Biochemist: Which surface does this antibody Fv cover on its target, a GIY-YIG nuclease family protein from Pseudomonadota?

The target sequence is: MTDWQQPWFVYLLECTSGRIYTGVTPVVDRRITQHVKGRGALFTKINRPTRLLAAKPFASQHEAMKIEKQVKKAGAVEKRTLAAIWASQHPLSPDAQALFNS

The starting design is: VH: EVQLVESGGGLVKPGGSLRLSCAASGFTFSDYLMHWVRQTPEKRLEWVATINAGGSSTYFPDSVKGRFTISRDNAKNSLYLQMNSLRAEDTAVYYCARDLQPPKESAVFTMDVWGQGTTVTVSS VL: DIVMTQTPLSLSVTPGQPASISCKSSQRVDFLPDVSVLNWYLQKPGQSPQLLIYYVNVRASGVPDRFSGSGSGTDFTLKISRVEAEDVGVYYCMQGIYHKLTFGGGTKVEIK

Predicted complex (target, then binder):
């Protein structure tokens, strides 16, 4: 059986504008911390992130980047729908929101 | 406890009209999409109508479009189905159902809580 | 419309034995390229339907872990690892992508 030696996550952040940021990372908590501290993407420097909506693991960076590209093209209702599905299938840590309160 | 209670079913002649009501309690009704689903005498489940949380968007299958209207009163925690031009094939138990997740709008519909149903019989 | 076809139409199972129900859709039930959206309901005798499994494989609150769902694309399966008397009823699959909902025809599960 092939196993997941280093999964890559596609994640969705809610931002203060009500907009949703889509990103890819091998380490979710570290990447969220970068966004909160203003060291993330230009989008999240302008639109401060307020919570993690969902994070789903993929077997490779390549697969995660393909999914990220497709998700970025989706409308806001579709992104929120996807986040709800992913959060049901891949529950977030209870501490995920705590990363936004520093 | 989340509860949905349907009422308004009865016997009606073909071509007639009937209005169903659904009283909701135990959750913030105004946050949820709501559905009507019917079960025929043959035990088939058929979706009938959906309304978004704010009431601004409604969805229907072709079989009832133009004959049925769905509405809600969020101040009264109530959902309604107005059925006009009824046909024998509309005979069914009608269920009120809440959508699974509280997004006010969704691209995917999934029902988690169902009422007990109200029976509509359309016959001569 | 997406047609949902369930097999078998009925199943008679000795208590403690496994059961498997198939649901096949006429078109893919994908929401975005990664996610299949398929739900399972149980209607016990004299009751309204209740949600068992949503989004292919997520158990609803209070549903025992002997129920599991799998599949993707057009082919989906509900499995009951050990059927109990309380599992008797009619099982329905359902899809609800892009503002249209369709149900399968149902599978009746009985104890023999």
């Amino acid at each position: 059986m092939t196993d997941w030696q280093q999964p890559w996550f596609v994640y969705l952040l809610e931002c203060t504008s009500g907009r949703i940021y889509t990103g890819v990372t091998p380490v979710v908590d570290r990447r969220i911390t970068q966004h909160v501290k203003g060291r993330g993407a230009l989008f999240t420097k302008i639109n401060r992130p307020t919570r993690l909506l969902a994070a789903k693991p993929f077997a490779s960076q390549h697969e995660a980047m393909k999914i990220e590209k497709q998700v970025k093209k989706a409308g806001a209702v579709e992104k929120r729908t996807l986040a709800a599905i992913w959060a049901s299938q891949h529950p977030l840590s209870p501490d995920a929101q705590a990363l936004f309160n520093s | 406890e989340v509860q949905l209670v349907e009422s308004g079913g009865g016997l009606v002649k073909p071509g007639g009209s009937l209005r169903l009501s659904c009283a909701a309690s135990g959750f913030t009704f105004s946050d949820y999409l709501m559905h009507w689903v019917r079960q025929t005498p043959e035990k088939r489940l058929e979706w009938v109508a959906t309304i978004n949380a704010g009431g601004s968007s409604t969805y229907f299958p072709d079989s009832v479009k133009g004959r049925f209207t769905i509405s809600r009163d969020n101040a009264k925690n109530s959902l309604y189905l107005q059925m006009n031009s009824l046909r024998a094939e509309d005979t069914a138990v009608y269920y009120c159902a809440r959508d699974l997740q509280p997004p006010k709008e969704s691209a995917v519909f999934t029902m988690d809580v169902w009422g007990q149903g109200t029976t509509v019989t359309v016959s001569s | 419309d997406i047609v949902m076809t369930q097999t078998p139409l009925s199943l008679s199972v000795t208590p403690g034995q496994p059961a498997s129900i198939s649901c096949k859709s006429s078109q893919r039930v994908d929401f975005l390229p990664d996610v299949s959206v398929l739900n399972w309901y149980l209607q016990k005798p004299g009751q309204s339907p209740q949600l068992l499994i949503y989004y292919v494989n997520v158990r609803a609150s209070g549903v025992p872990d002997r129920f599991s769902g799998s599949g993707s694309g057009t082919d989906f399966t509900l499995k009951i690892s050990r059927v109990e008397a309380e599992d008797v009823g009619v099982y329905y699959c359902m899809q609800g992508i892009y503002h249209k909902l369709t149900f399968g025809g149902g599978t009746k599960v009985e104890i023999k």

Structural biologist: A mostly helical patch toward the target's C-terminus, with both hydrophobic and polar side chains. Every structure and binding effect I describe is computed, not measured in a laboratory. Numbering runs sequentially along each chain, without an antibody scheme.

Biochemist: Suppose I change light-chain tyrosine 54 to valine. What happens to binding?

Structural biologist: This framework tyrosine only grazes target Ser88. Predicted binding drops sharply, and the variant has no reliable placement on the target. So slight a contact doesn't explain the loss; perhaps the ring supports the neighbouring loops.

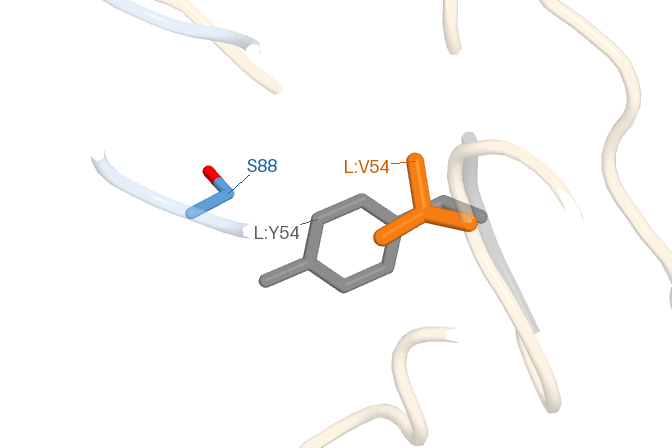
Light-chain tyrosine 54 to valine, overlaid on the earlier pose near target Ser88, with the old side chain gray, the new one orange and target residues blue. The close-ups each come from a single predicted structure, whose polar contacts are dashed; a bond that most other predictions lack is treated as absent in the text.

Biochemist: What's your verdict on light-chain phenylalanine 31 to arginine: a help, a hindrance, or neither?

Structural biologist: Phe31, in the first light-chain binding loop, lies against target Glu78, Thr81, Leu82 and Ile85. A major hindrance, by prediction. No convincing complex emerges. A flexible, charged side chain is probably a poor replacement for a ring covering hydrophobic helix surface, even with a glutamate nearby.

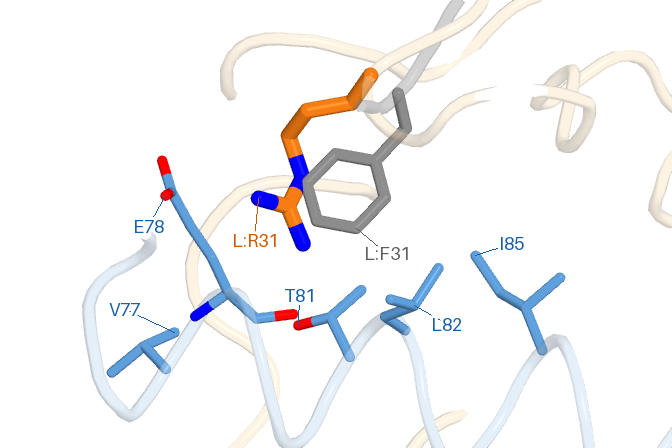
Light-chain phenylalanine 31 to arginine, overlaid on the earlier pose beside target Glu78, Thr81, Leu82 and Ile85.

Biochemist: What would you anticipate from light-chain valine 35 to leucine?

Structural biologist: Val35, in the same loop, rests on target Leu82 and Ile85. A steep decline in modelled binding. The antibody sits differently, with the leucine against target Glu78 and Thr81 instead. I infer that the original site lacks room for the longer side chain.

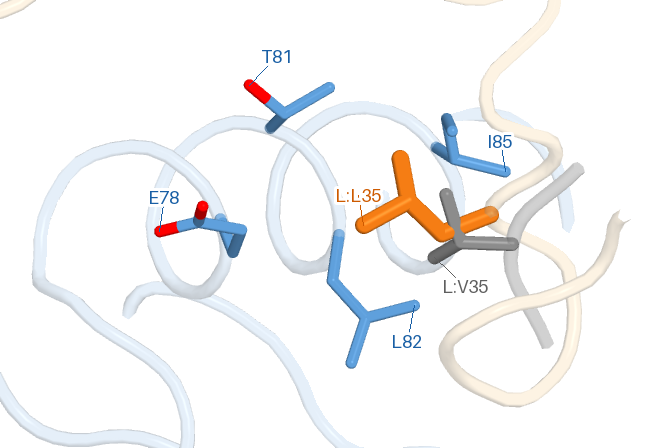
Light-chain valine 35 to leucine, with the old binder overlaid on the new pose near target Glu78, Thr81, Leu82 and Ile85.

Biochemist: How does binding respond to light-chain aspartate 34 to proline?

Structural biologist: The aspartate forms a salt bridge with target Lys56 and touches target Phe58. Predicted binding stays put, so we keep the starting design. Proline only brushes target Ile67, while light-chain Leu32 gains contact with target Ala74. Either the salt bridge contributes little or the new packing offsets its loss.

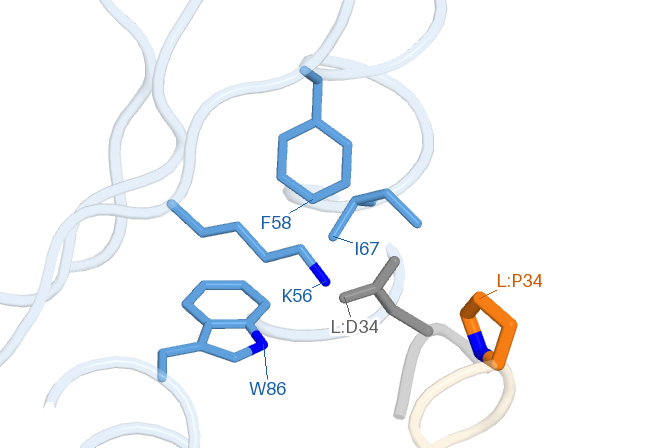
Light-chain aspartate 34 to proline, with target Lys56, Phe58 and Ile67.

Biochemist: Does light-chain tyrosine 54 to glycine help, hinder, or do neither?

Structural biologist: Again, the tyrosine just reaches target Ser88. It's predicted to be a severe hindrance, and the binding arrangement becomes uncertain. With valine and glycine both faring so badly, a structural role for the large ring seems plausible, though the contacts can't establish it.

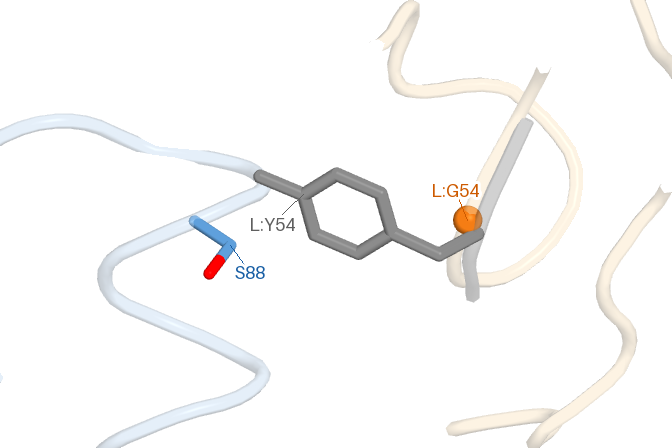
Light-chain tyrosine 54 to glycine, overlaid on the earlier pose near target Ser88.

Biochemist: What outcome would you expect for heavy-chain serine 106 to alanine?

Structural biologist: This serine, in the third heavy-chain binding loop, skims target Val77 and Thr81. Essentially no change in computed binding, so serine stays. Alanine skims the same pair, suggesting that the hydroxyl adds little.

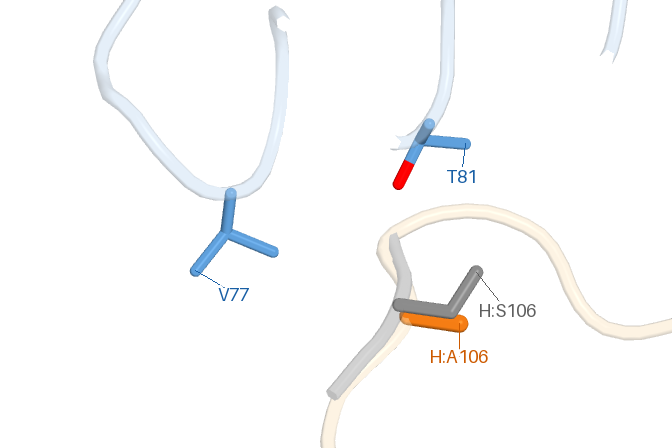
Heavy-chain serine 106 to alanine, with target Val77 and Thr81.

Biochemist: Say I change light-chain proline 33 to alanine. What happens?

Structural biologist: The proline leans on target Gln70. Predicted binding increases, and this variant becomes the working design. Alanine nestles against target Ile67 and Leu82, and its backbone hydrogen-bonds to Gln70. Light-chain Leu32 also gains contacts with target Val71, Ala74 and Glu78. Removing proline's ring frees a backbone NH and relaxes a constraint, which may let the loop settle closer.

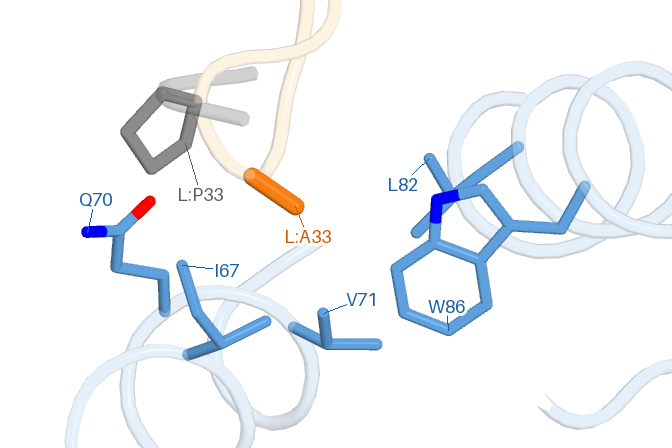
Light-chain proline 33 to alanine, with target Ile67, Gln70, Val71 and Leu82.

Biochemist: Your verdict on light-chain tyrosine 55 to threonine?

Structural biologist: Tyr55, in the second light-chain binding loop, covers target Ile85 and Ser88 and makes a backbone hydrogen bond with target Gln89. A hindrance to predicted binding. Threonine hydrogen-bonds to Gln89 but loses the ring's packing. Heavy-chain Gln101 gains contact with target Ala84, while light-chain Val35 loses target Leu82 and Trp86. The ring probably helps seat the light chain against the helix.

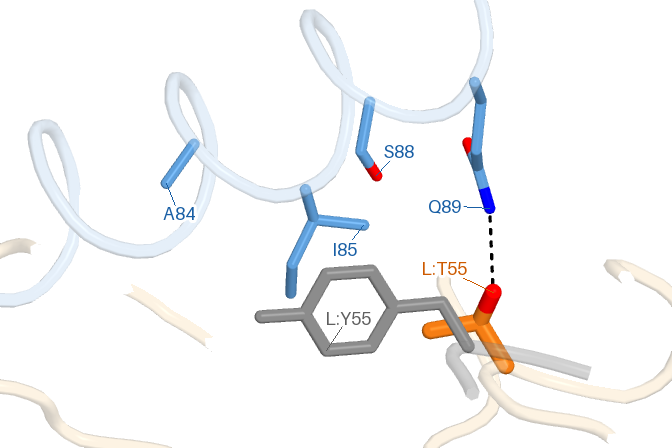
Light-chain tyrosine 55 to threonine, with target Ala84, Ile85, Ser88 and Gln89.

Biochemist: And what would you anticipate for light-chain valine 35 to threonine?

Structural biologist: In the working design, the valine contacts target Leu82, Ile85 and Trp86. An improvement in modelled binding, so we carry it forward. Threonine stays against Leu82 and hydrogen-bonds to Trp86, although light-chain Leu32 loses target Val71. Unlike leucine, threonine is about valine's size and shape, so it probably adds a polar partner without crowding the site.

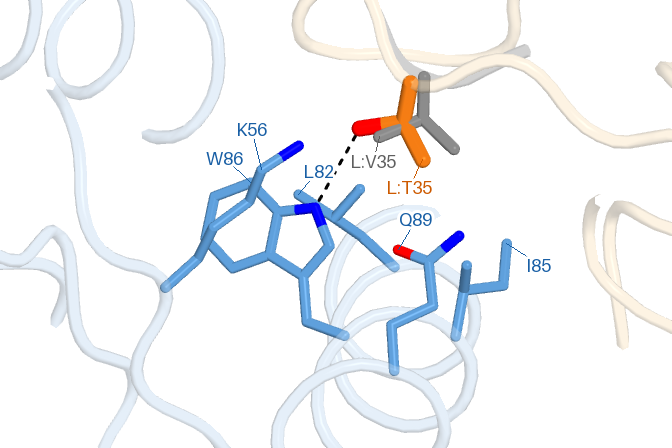
Light-chain valine 35 to threonine, with target Leu82, Ile85 and Trp86.

Biochemist: What happens to binding with light-chain valine 37 to tyrosine?

Structural biologist: This first-loop valine has only a glancing contact with target Ile85. Predicted binding decreases. Tyrosine touches Ile85 just as lightly, so the contacts offer no explanation. Its bulk might disturb the antibody's own packing.

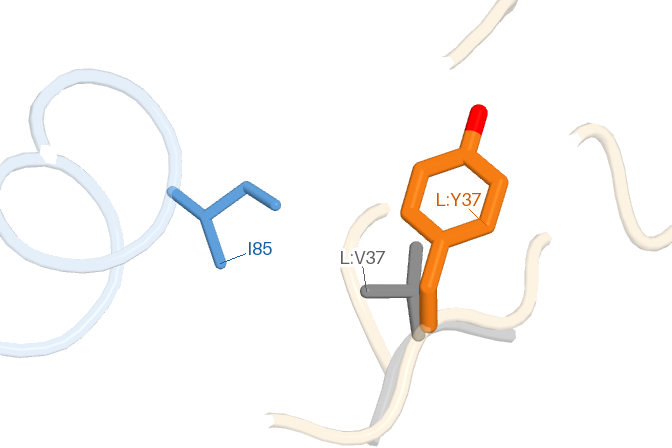
Light-chain valine 37 to tyrosine, with target Ile85.

Biochemist: Is light-chain alanine 33 to leucine a help, a hindrance, or neither?

Structural biologist: The alanine now sits against target Ile67, Leu82 and Trp86. A hindrance, the predictions say, so alanine stays. Leucine contacts target Ile67 and Gln70, but light-chain Leu32 loses target Ala74, and light-chain Thr35 loses both its contact with Leu82 and its hydrogen bond to Trp86. The larger side chain seems to push its neighbours out of place.

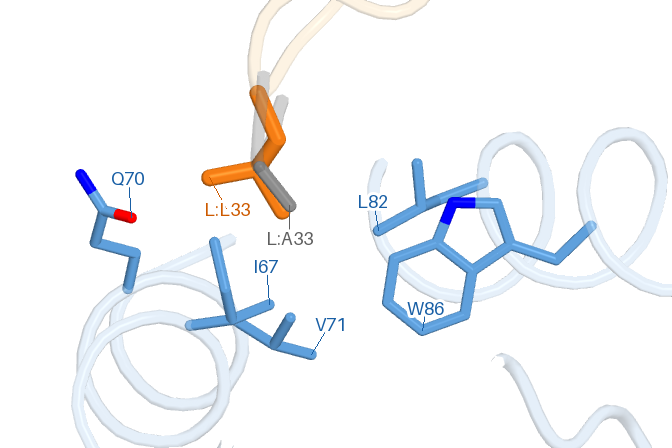
Light-chain alanine 33 to leucine, with target Ile67, Gln70, Leu82 and Trp86.

Biochemist: What would you expect from heavy-chain proline 103 to leucine?

Structural biologist: That proline, in the third heavy-chain loop, makes no consistent contact with the target. An improvement in computed binding, and the substitution joins the working design. Leucine reaches target Arg80, plausibly lying along the hydrocarbon part of its side chain. Releasing proline's backbone constraint may also contribute.

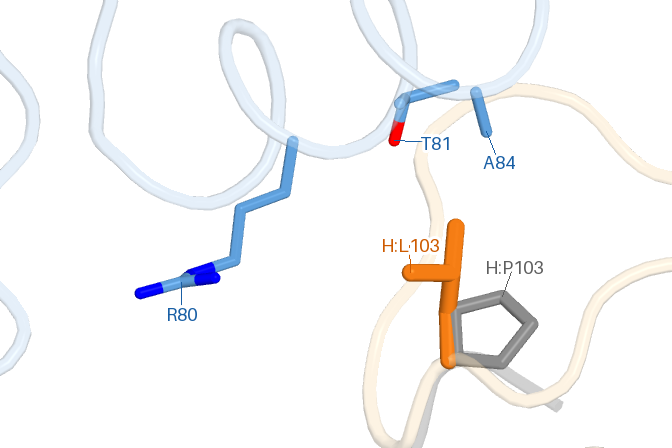
Heavy-chain proline 103 to leucine, with target Arg80, Thr81 and Ala84.

Biochemist: If I change heavy-chain alanine 107 to leucine, what does binding do?

Structural biologist: Ala107, in the same loop, touches target Thr81 and makes a backbone hydrogen bond with it. Predicted binding holds steady, and we keep alanine. Leucine preserves that bond and lies against target Val77 and Glu78, but those contacts bring no evident benefit.

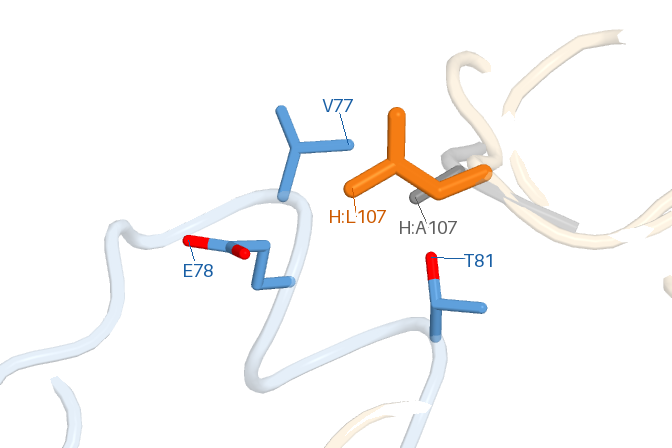
Heavy-chain alanine 107 to leucine, with target Val77, Glu78 and Thr81.

Biochemist: How do you judge light-chain leucine 32 to isoleucine: help, hindrance, or neither?

Structural biologist: The leucine rests on target Ala74, Glu78 and Leu82. Neither, really, as modelled, so leucine remains. Isoleucine keeps the latter two contacts. Light-chain Ala33 gains a backbone hydrogen bond to target Gln70 and gives up target Ile67, which light-chain Asp34 picks up. These small exchanges may cancel out.

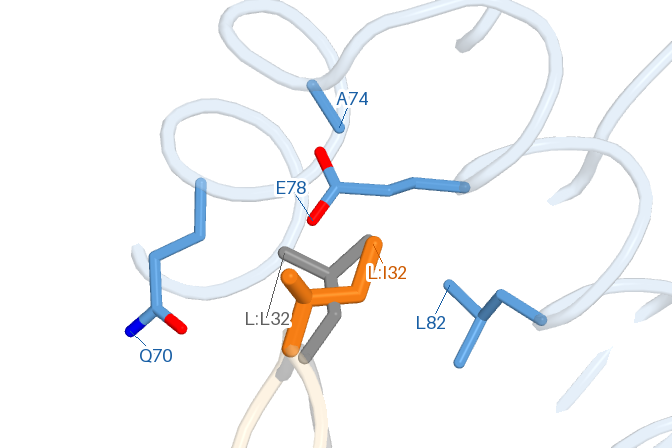
Light-chain leucine 32 to isoleucine, with target Gln70, Ala74, Glu78 and Leu82.

Biochemist: What outcome would you anticipate for heavy-chain alanine 107 to arginine?

Structural biologist: The alanine still has its contact and backbone hydrogen bond with target Thr81. Essentially no change in predicted binding, so it stays. Arginine retains both, reaches target Val77 and Glu78, and forms a salt bridge with the glutamate. The cost of ordering and desolvating arginine may offset that gain. Since alanine, leucine and arginine fare alike, their shared backbone bond may matter more than the side chain.

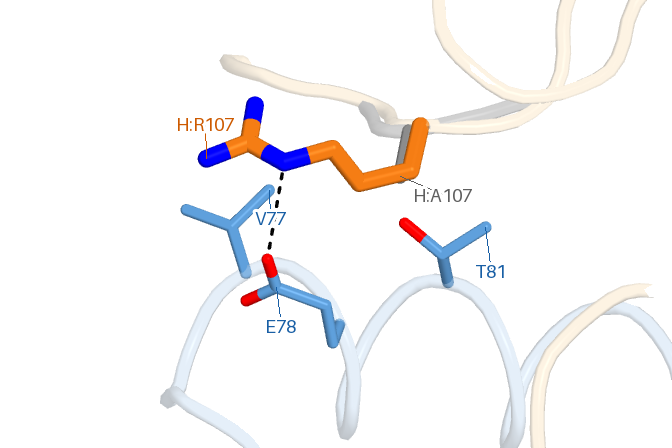
Heavy-chain alanine 107 to arginine, with target Val77, Glu78 and Thr81.

Biochemist: Which design comes out best overall?

Structural biologist: The one combining light-chain proline 33 to alanine, light-chain valine 35 to threonine and heavy-chain proline 103 to leucine. Its predicted binding is far better than the starting design's, and its interface is modelled with confidence.

Its sequence is: VH: EVQLVESGGGLVKPGGSLRLSCAASGFTFSDYLMHWVRQTPEKRLEWVATINAGGSSTYFPDSVKGRFTISRDNAKNSLYLQMNSLRAEDTAVYYCARDLQPLKESAVFTMDVWGQGTTVTVSS VL: DIVMTQTPLSLSVTPGQPASISCKSSQRVDFLADTSVLNWYLQKPGQSPQLLIYYVNVRASGVPDRFSGSGSGTDFTLKISRVEAEDVGVYYCMQGIYHKLTFGGGTKVEIK

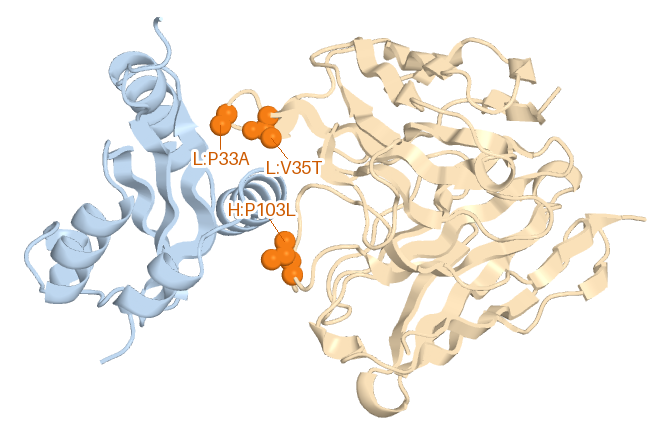
The whole final complex, with the target pale blue, the binder pale orange and the side chains that differ from the start as orange spheres.

Biochemist: So what does this target want from a binder?

Structural biologist: The predictions favor aromatic and hydrophobic cover along the target helix from Val77 to Gln89. Light-chain Phe31 covers target Leu82 and Ile85, with light-chain Leu32 alongside, where isoleucine does about as well. Light-chain Tyr55 and Val58 cover the end around target Ser88 and Gln89. Compact residues are favored near target Leu82 and Trp86: alanine at light-chain 33, and threonine, with its hydrogen bond, at light-chain 35.

On the heavy chain, they favor leucine at 103 against target Arg80, while 107 accepts several side chains that keep its backbone bond to target Thr81. Heavy-chain Gln101, Glu105 and Val108 also contact the helix, though no variant tests them.

They argue against giving up the rings at light-chain 31, 54 and 55, and against adding bulk at light-chain 33, 35 or 37. Neither losing a salt bridge at light-chain 34 nor gaining one at heavy-chain 107 shifts predicted binding much, so a close fit appears to count for more here than charge pairing.